User: What is the target, and where does the binder sit?

Reply: It is a PTS EIIB type-3 domain-containing protein from Eubacteriales, possibly just one domain of it. The site is a largely hydrophobic patch of loops and helices, edged with charged residues.

User: Here is the target: MKKFLVICKNTGQATAFKRVVLEHSEDNNLPIKWFFADDKNYLNTISEEGVDLVLISPEVILIEKQIKEALDKKGIEYFSMKPIDFGLRRMEKLMPMLEPYINKQD

And the starting 94-residue minibinder: SEKELIKKVKEKIKEYVKEFEEEIKKLDKEKRETFERPIRKVEEAKELDEVFEAALKVNFALAEALEKNGGSKEEFEKVDKSFDKILELIRKSQ

A model of the two together, with the target as the first chain:
């Protein structure tokens, strides 16, 4: 079971993204436990849960560098989502980016 | 400076909107109106976070319009690539 964190805000787009990701993950029996946190709480979530991958929404671009620096220090892998993939919840575009981390050996 | 960055970002957003102006005009009245508020917000906002939030709403609305109208892979790539110019401007300033 892999643990993936999405860093996003509390917008309508983020709420819709959360719903679609959880539905897709359940429908496809993906071995992923998903977490969602904003730019103020993501470090607490990482500390409490331990995270294998972070997806950075375009919503937090103004602090994206700070997020990447914090994740680099912790040795946690990440990528920034394309706005259109996040906004339209395009799971077919996100899955190829997730698959290497789903199959990654511990 | 932050004031110069905000000015540059606003200019890039205006270029983005103009690049897709013909696609927006083809939409029915209700769809075109969903762009008016965020475009006005881009012009009026004084803080970078507000300007960028408005830009994201324009991007999402354009992408949703393309999706509903059966937009091609190439059209989606154009929207994404053109919006990347705004993202890169902000990233370079960080």
């Amino acid at each position: 079971m892999k643990k993936f964190l999405v860093i996003c805000k509390n917008t309508g787009q983020a709420t819709a993204f959360k719903r679609v990701v959880l539905e897709h993950s359940e429908d496809n029996n993906l071995p992923i436990k998903w977490f969602f946190a904003d730019d103020k709480n993501y470090l607490n979530t990482i500390s409490e849960e331990g995270v294998d991958l972070v997806l950075i929404s375009p919503e937090v671009i103004l602090i994206e560098k700070q997020i990447k620096e914090a994740l680099d220090k912790k040795g946690i892998e990440y990528f920034s989502m394309k706005p259109i993939d996040f906004g339209l919840r395009r799971m077919e575009k996100l899955m190829p980016m997730l698959e290497p981390y789903i199959n990654k050996q511990d | 400076s932050e004031k110069e960055l905000i000015k540059k970002v606003k200019e890039k957003i205006k270029e983005y909107v103009k690049e897709f102006e013909e696609e927006i005009k083809k939409l029915d009245k209700e769809k075109r109106e969903t762009f008016e508020r965020p475009i006005r917000k881009v012009e009026e906002a004084k803080e970078l976070d507000e300007v960028f939030e408005a830009a994201l709403k324009v991007n999402f609305a354009l992408a949703e319009a393309l999706e509903k109208n059966g937009g091609s892979k190439e059209e989606f790539e154009k929207v994404d690539k053109s919006f990347d110019k705004i993202l890169e401007l902000i990233r370079k300033s960080q």

How do they meet?

Reply: Binder helices 3 and 4 cover two adjoining areas of the target, one around Pro58, Ile61 and Leu62, the other around Pro83, Ile84 and Leu88. All structures and binding effects here are computed, not measured.

User: With that binder as the template, what does p.Leu48Ala/p.Asn59Met/p.Asp80Glu do?

Reply: Predicted affinity decreases. Ala48 still meets target Leu62, with less side chain to bury, and Met59 finds no steady partner. Glu80 gains a salt bridge to target Lys82, but binder Gln94 leaves target Lys65.

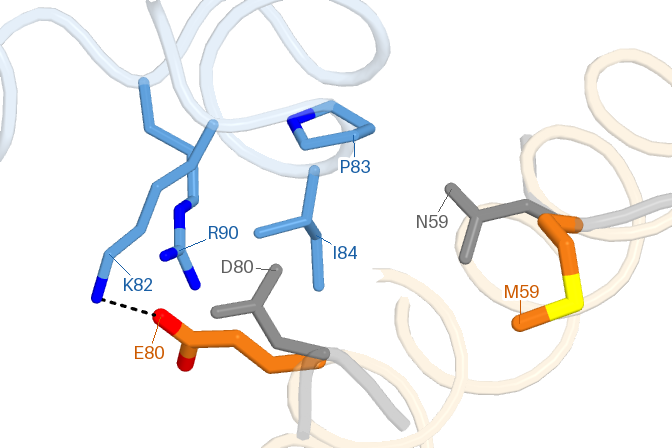
Binder p.Asp80Glu and p.Asn59Met near target Lys82, Pro83, Ile84 and Arg90, with old side chains gray, new ones orange and target residues blue. Here and below, any dashes link polar atoms that lie close in one sampled model; the text follows the consensus of the predictions, so the two can differ.

User: What about p.Leu48Gln/p.Glu67Thr/p.Gln94Glu?

Reply: This mutant is far less likely to bind, by the model. The original side chains rest on target Leu62, Leu88 and Lys65, respectively. No reliable binding arrangement emerges for their replacements, so the cause is unclear.

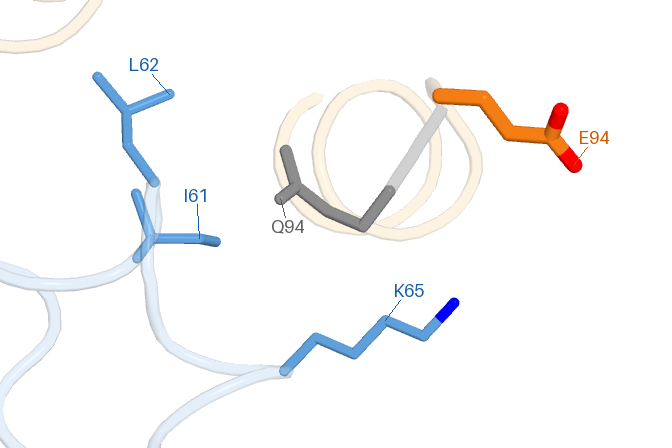
Binder p.Gln94Glu with target Ile61, Leu62 and Lys65.

User: And p.Asp49Lys/p.Phe76Trp/p.Gln94Glu?

Reply: The predicted effect is strongly negative. Lys49 settles against target Leu62, near the similarly charged target Lys9, which pairs with binder Glu53. Trp76 extends from target Ile84 to Leu88, while binder Asp80 and Glu67 lose those respective partners, perhaps crowded by the indole. Glu94 trades packing on target Lys65 for a backbone hydrogen bond.

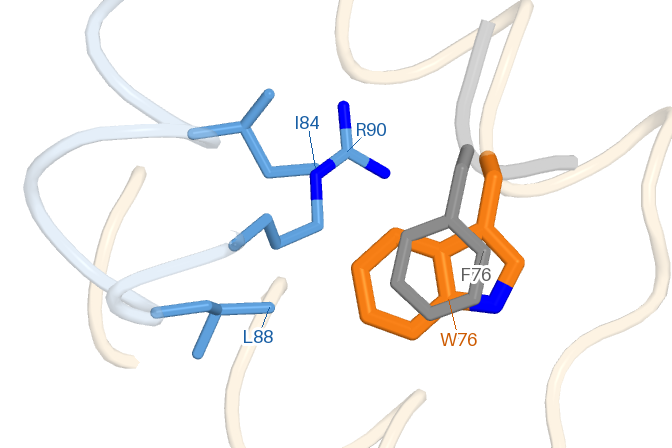
Binder p.Phe76Trp with target Ile84, Leu88 and Arg90.

User: How does p.Leu48Ile/p.Phe76Leu fare?

Reply: The modelled interface deteriorates. Ile48 keeps target Leu62 and Leu76 keeps target Ile84, so the contacts offer no explanation. Shape may matter as well as hydrophobicity.

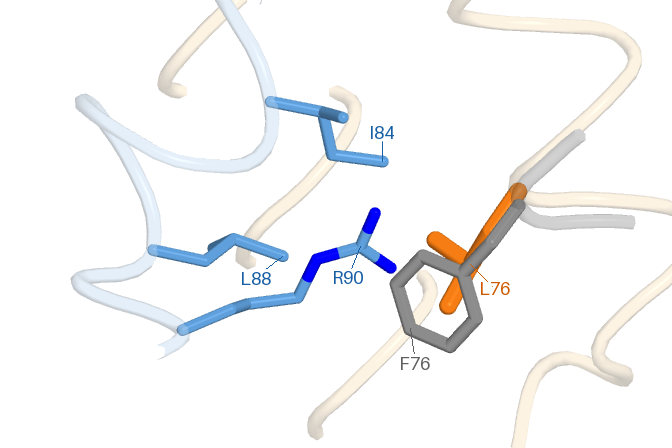
Binder p.Phe76Leu with target Ile84, Leu88 and Arg90.

User: What happens with p.Leu56Met/p.Ala63Tyr?

Reply: Predicted affinity decreases sharply, and the binder cannot be placed with confidence. In the template, Leu56 lies on target Pro58 and Glu59, and Ala63 on target Ile84 and Leu88. A tyrosine may not fit where a methyl group sits, though the methionine could also contribute.

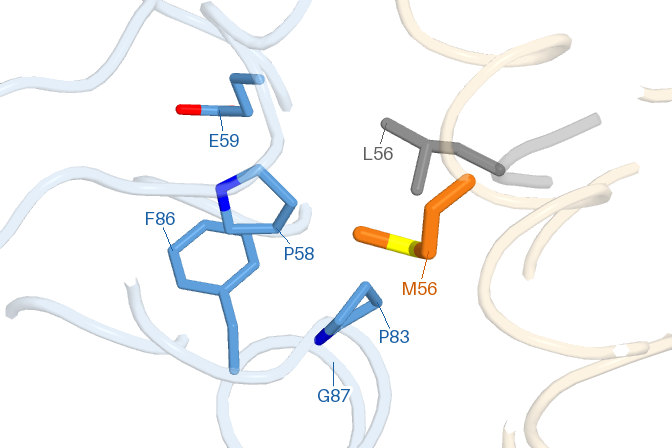
Binder p.Leu56Met with target Pro58, Glu59, Pro83, Phe86 and Gly87.

User: What does p.Ala63Met/p.Glu67Arg/p.Asp80Phe give?

Reply: It is less likely to bind, by the model. Phe80 spreads beyond target Ile84 to Pro83, Gly87 and Leu88. However, Met63 shifts from target Ile84 toward Gly87, Arg67 leaves target Leu88, and binder Phe60 loses target Pro83 and Phe86. The added bulk seems to displace existing packing.

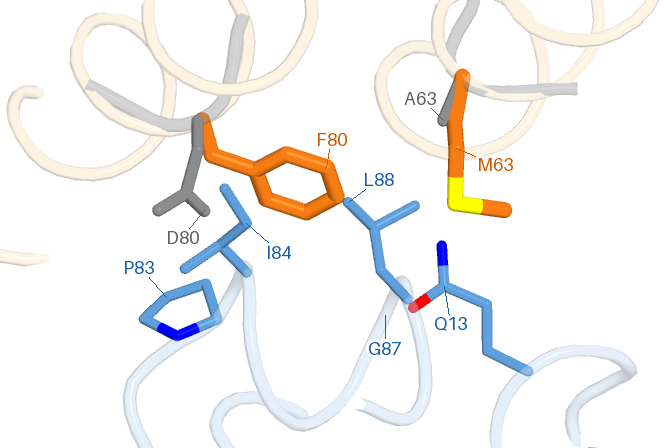
Binder p.Asp80Phe and p.Ala63Met with target Gln13, Pro83, Ile84, Gly87 and Leu88, the old binder overlaid on the new pose.

User: How about p.Leu48Phe/p.Phe52Tyr/p.Asp80Leu?

Reply: The predicted effect is heavily negative. The original residues contact target Leu62, Ile61 and Ile84, respectively, but the mutant has no dependable pose from which to tell what disrupts the fit.

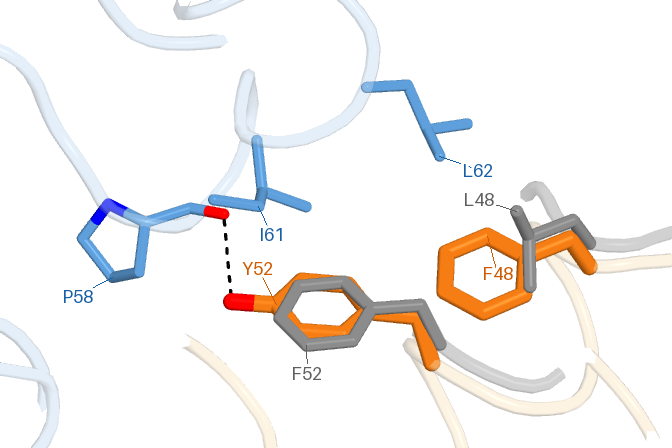
Binder p.Phe52Tyr and p.Leu48Phe with target Pro58, Ile61 and Leu62.

User: And p.Leu48Ile/p.Phe52His?

Reply: The modelled interface deteriorates badly. Ile48 stays on target Leu62. His52 keeps target Ile61, reaches target Glu59 and hydrogen bonds to the backbone of target Pro58. Yet binder Ile90 loses target Ile61 and binder Gln94 moves from target Lys65 to Leu62, suggesting that a smaller, more polar ring supports this hydrophobic cluster poorly.

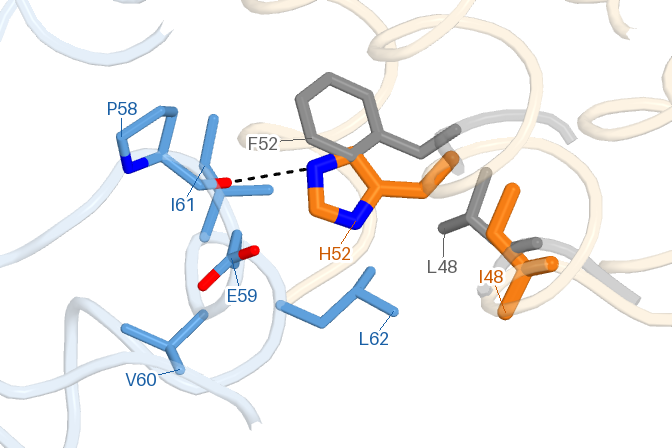
Binder p.Phe52His and p.Leu48Ile with target Pro58, Glu59, Val60, Ile61 and Leu62.

User: What comes of p.Asp49Arg/p.Glu67Asp?

Reply: Predicted affinity is essentially unchanged, so the template stays. Arg49 rests on target Leu62, which the aspartate only grazes, and Asp67 retains target Leu88. A salt bridge appears between binder Glu53 and target Lys9, without evident net benefit.

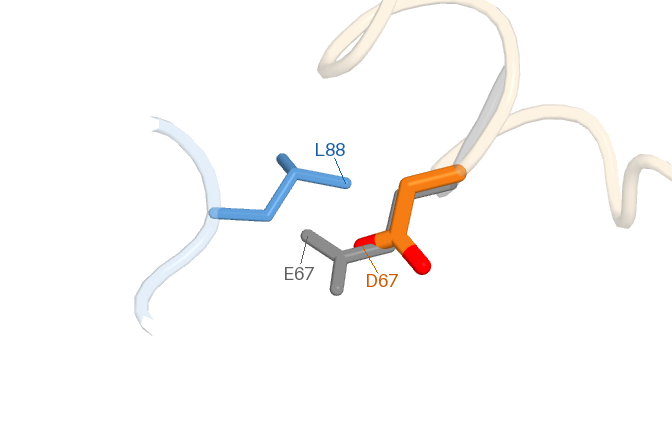
Binder p.Glu67Asp with target Leu88.

User: What about p.Asp49Lys/p.Phe52Tyr/p.Asp80Glu?

Reply: The modelled interface improves, and this mutant becomes the template. Tyr52 keeps a large ring on target Ile61 and adds a hydrogen bond to the backbone of target Pro58. The longer Glu80 forms a salt bridge with target Lys82 while retaining Ile84. Lys49 leans on target Leu62, binder Glu53 pairs with target Lys9, and binder Leu56 reaches target Pro83. Polar bonds added to intact packing may explain the gain, but each mutation also occurs in a poorer mutant, so none earns sole credit.

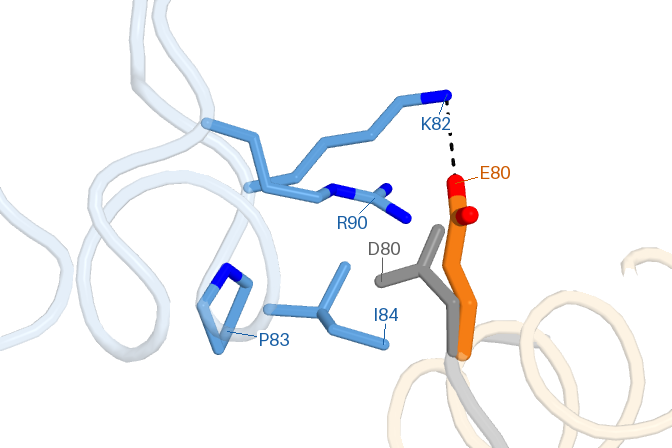
Binder p.Asp80Glu with target Lys82, Pro83, Ile84 and Arg90.

User: On that template, what does p.Tyr52Gly/p.Phe76Tyr do?

Reply: It is much less likely to bind, by the model. Gly52 gives up both the Pro58 hydrogen bond and the Ile61 packing on the target, and glycine also tends to destabilize helices. Tyr76 holds target Ile84 but loses Leu88, which Phe76 reaches in this template.

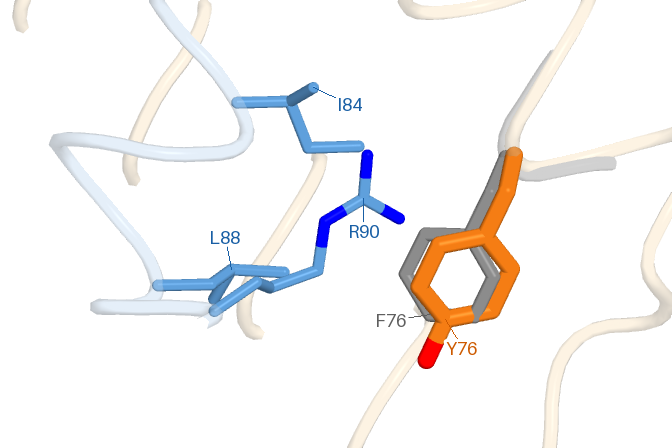
Binder p.Phe76Tyr with target Ile84, Leu88 and Arg90.

User: And p.Asn59Glu/p.Phe60Arg/p.Glu67Gln?

Reply: A large decrease in affinity is predicted. Binder Phe60 spans target Gln13, Pro83, Phe86 and Gly87, whereas Arg60 keeps only Gln13, probably because a charged group suits this nonpolar surface poorly. Binder Glu59 gains target Ile84, but Gln67 hardly reaches target Leu88, and binder Phe83 loses target Pro83.

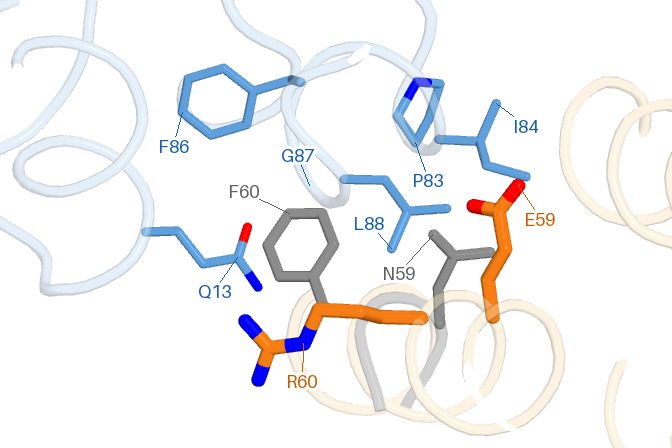
Binder p.Phe60Arg and p.Asn59Glu with target Gln13, Pro83, Ile84, Phe86, Gly87 and Leu88.

User: How does p.Leu56Pro/p.Ala63Leu turn out?

Reply: The modelled interface deteriorates severely. Leu63 keeps target Ile84 and Leu88, but Pro56 only brushes the target. Proline may distort helix 3, which would explain why binder Leu48 leaves target Leu62 and Tyr52 loses its hydrogen bond.

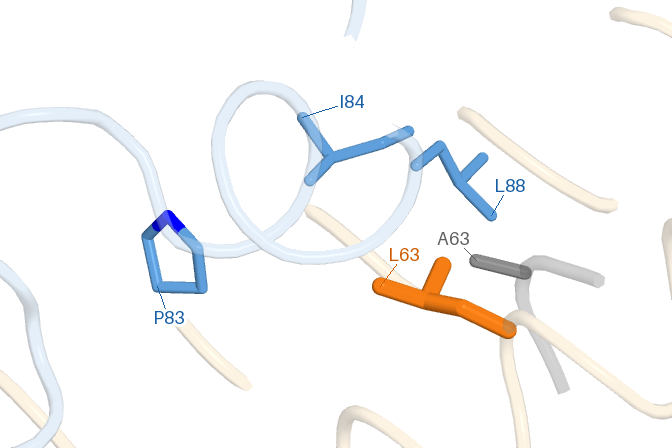
Binder p.Ala63Leu with target Pro83, Ile84 and Leu88.

User: What is the effect of p.Lys49Arg/p.Phe60Tyr/p.Glu64Ile?

Reply: The predicted effect is negative. Arg49 makes the same contacts as the lysine. Tyr60 retains target Gln13 and Gly87 but loses Pro83 and Phe86, suggesting that its hydroxyl is hard to accommodate. Ile64 largely withdraws from target Leu88, despite being more hydrophobic than glutamate.

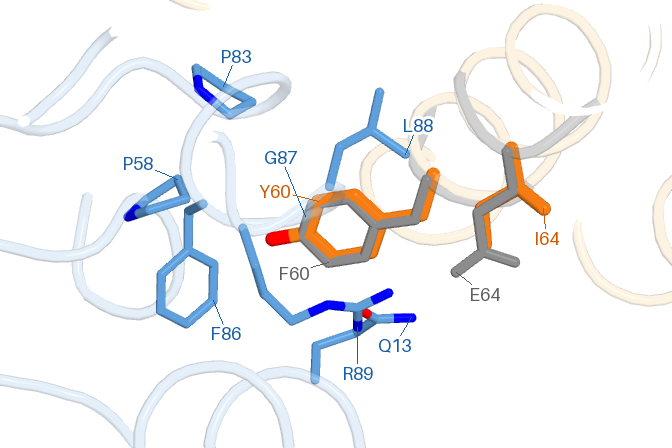
Binder p.Phe60Tyr and p.Glu64Ile with target Gln13, Pro58, Pro83, Phe86, Gly87, Leu88 and Arg89.

User: What about p.Leu56Lys/p.Asn59His?

Reply: By the model, binding becomes far less likely. Lys56 only skims target Pro58 and Glu59, where leucine packs closely, so a charge seems unwelcome here. His59, like the asparagine, makes little contact with target Pro83 and Ile84. Binder Phe60 loses target Phe86, and the bridge to target Lys9 breaks.

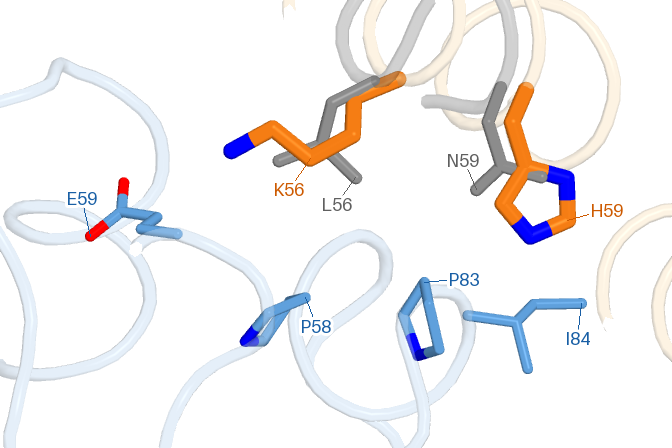
Binder p.Leu56Lys and p.Asn59His with target Pro58, Glu59, Pro83 and Ile84.

User: And p.Phe83Lys/p.Gln94Glu?

Reply: Predicted affinity decreases steeply, and the binder sits differently. Binder residue 83 moves from target Pro83 to Gln13. The template's Gln94 hydrogen bonds to the backbone of target Ile61 and Lys65, whereas Glu94 pairs with target Arg90. Glutamate's side chain cannot donate hydrogen bonds as glutamine's can, but losing the aromatic ring could matter as much.

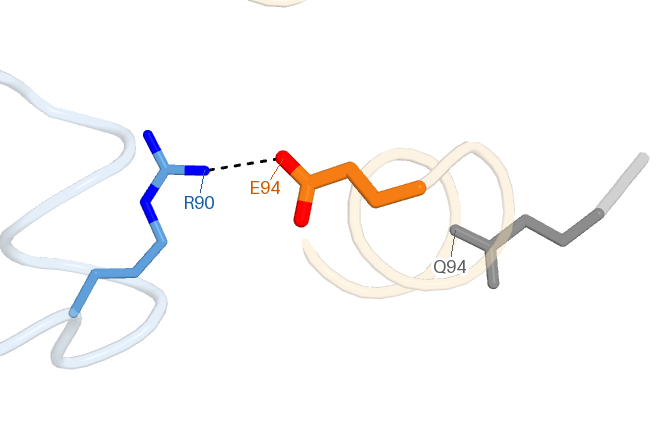
Binder p.Gln94Glu with target Arg90, the old binder overlaid on the new pose.

User: What does p.Ile13Met/p.Asn59His do?

Reply: Predicted affinity increases, making this the new template. His59 now lies against target Pro83, and binder Ile90 gains target Leu62, although binder Leu56 and Glu80 lose packing on target Pro83 and Lys82, respectively. The histidine ring plausibly helps when Leu56 is retained. Binder residue 13, in helix 1, has no steady target contact before or after, but an indirect contribution remains possible.

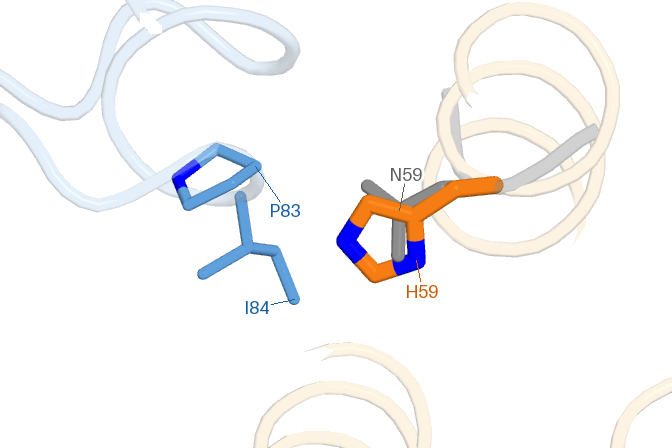
Binder p.Asn59His with target Pro83 and Ile84.

User: From there, how does p.Glu67Lys/p.Lys73Glu fare?

Reply: The predicted effect is about neutral, and the template is kept. Lys67 rests on target Leu88 as the glutamate does. Glu73 forms new salt bridges with target Arg90 and Lys93, and binder Glu64 with target Arg89. Such peripheral pairs may add little because water competes for them.

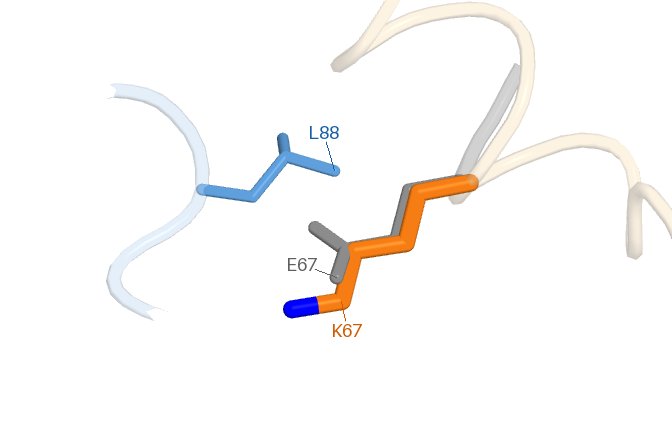
Binder p.Glu67Lys with target Leu88.

User: Which design comes out best overall?

Reply: The template carrying p.Ile13Met/p.Asp49Lys/p.Phe52Tyr/p.Asn59His/p.Asp80Glu, whose interface is confidently modelled and whose predicted affinity exceeds the starting binder's: SEKELIKKVKEKMKEYVKEFEEEIKKLDKEKRETFERPIRKVEEAKELKEVYEAALKVHFALAEALEKNGGSKEEFEKVEKSFDKILELIRKSQ

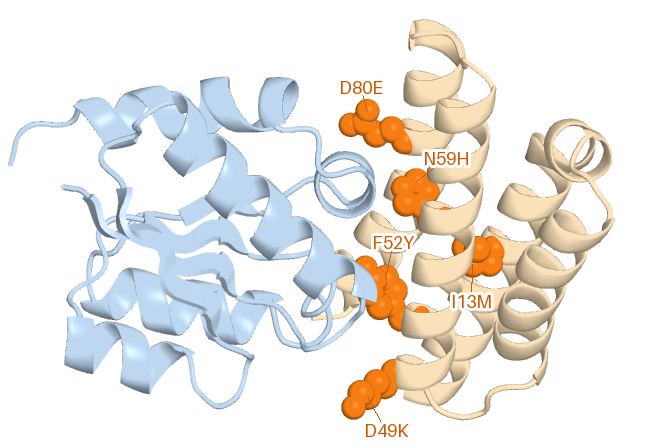
The whole final complex, with the target pale blue, the binder pale orange and side chains that differ from the start as orange spheres.

User: So what does this target want from a binder?

Reply: The predictions favor a closely fitted hydrophobic core, though grouped mutations leave individual preferences tentative. Around target Pro58, Ile61 and Leu62, that means binder Leu48, Leu56, Leu87 and Ile90, with a large ring at 52, preferably a tyrosine that can bond to the target backbone. Around target Pro83, Ile84 and Leu88, it means phenylalanines at binder positions 60, 76 and 83, a small Ala63 and probably His59.

At the edges, the favored design pairs binder Glu80 with target Lys82, binder Glu53 with target Lys9 and binder Arg91 with target Glu64. Binder Lys49 rests on target Leu62, and binder Gln94 hydrogen bonds to the target backbone. Binder position 67 accepts either charge.

The predictions argue against charges at binder positions 56, 60 and 83, glycine or proline in the contacting helix, bulk at 63 and glutamate at 94. Extra salt bridges do not appear to make up for disturbed core packing.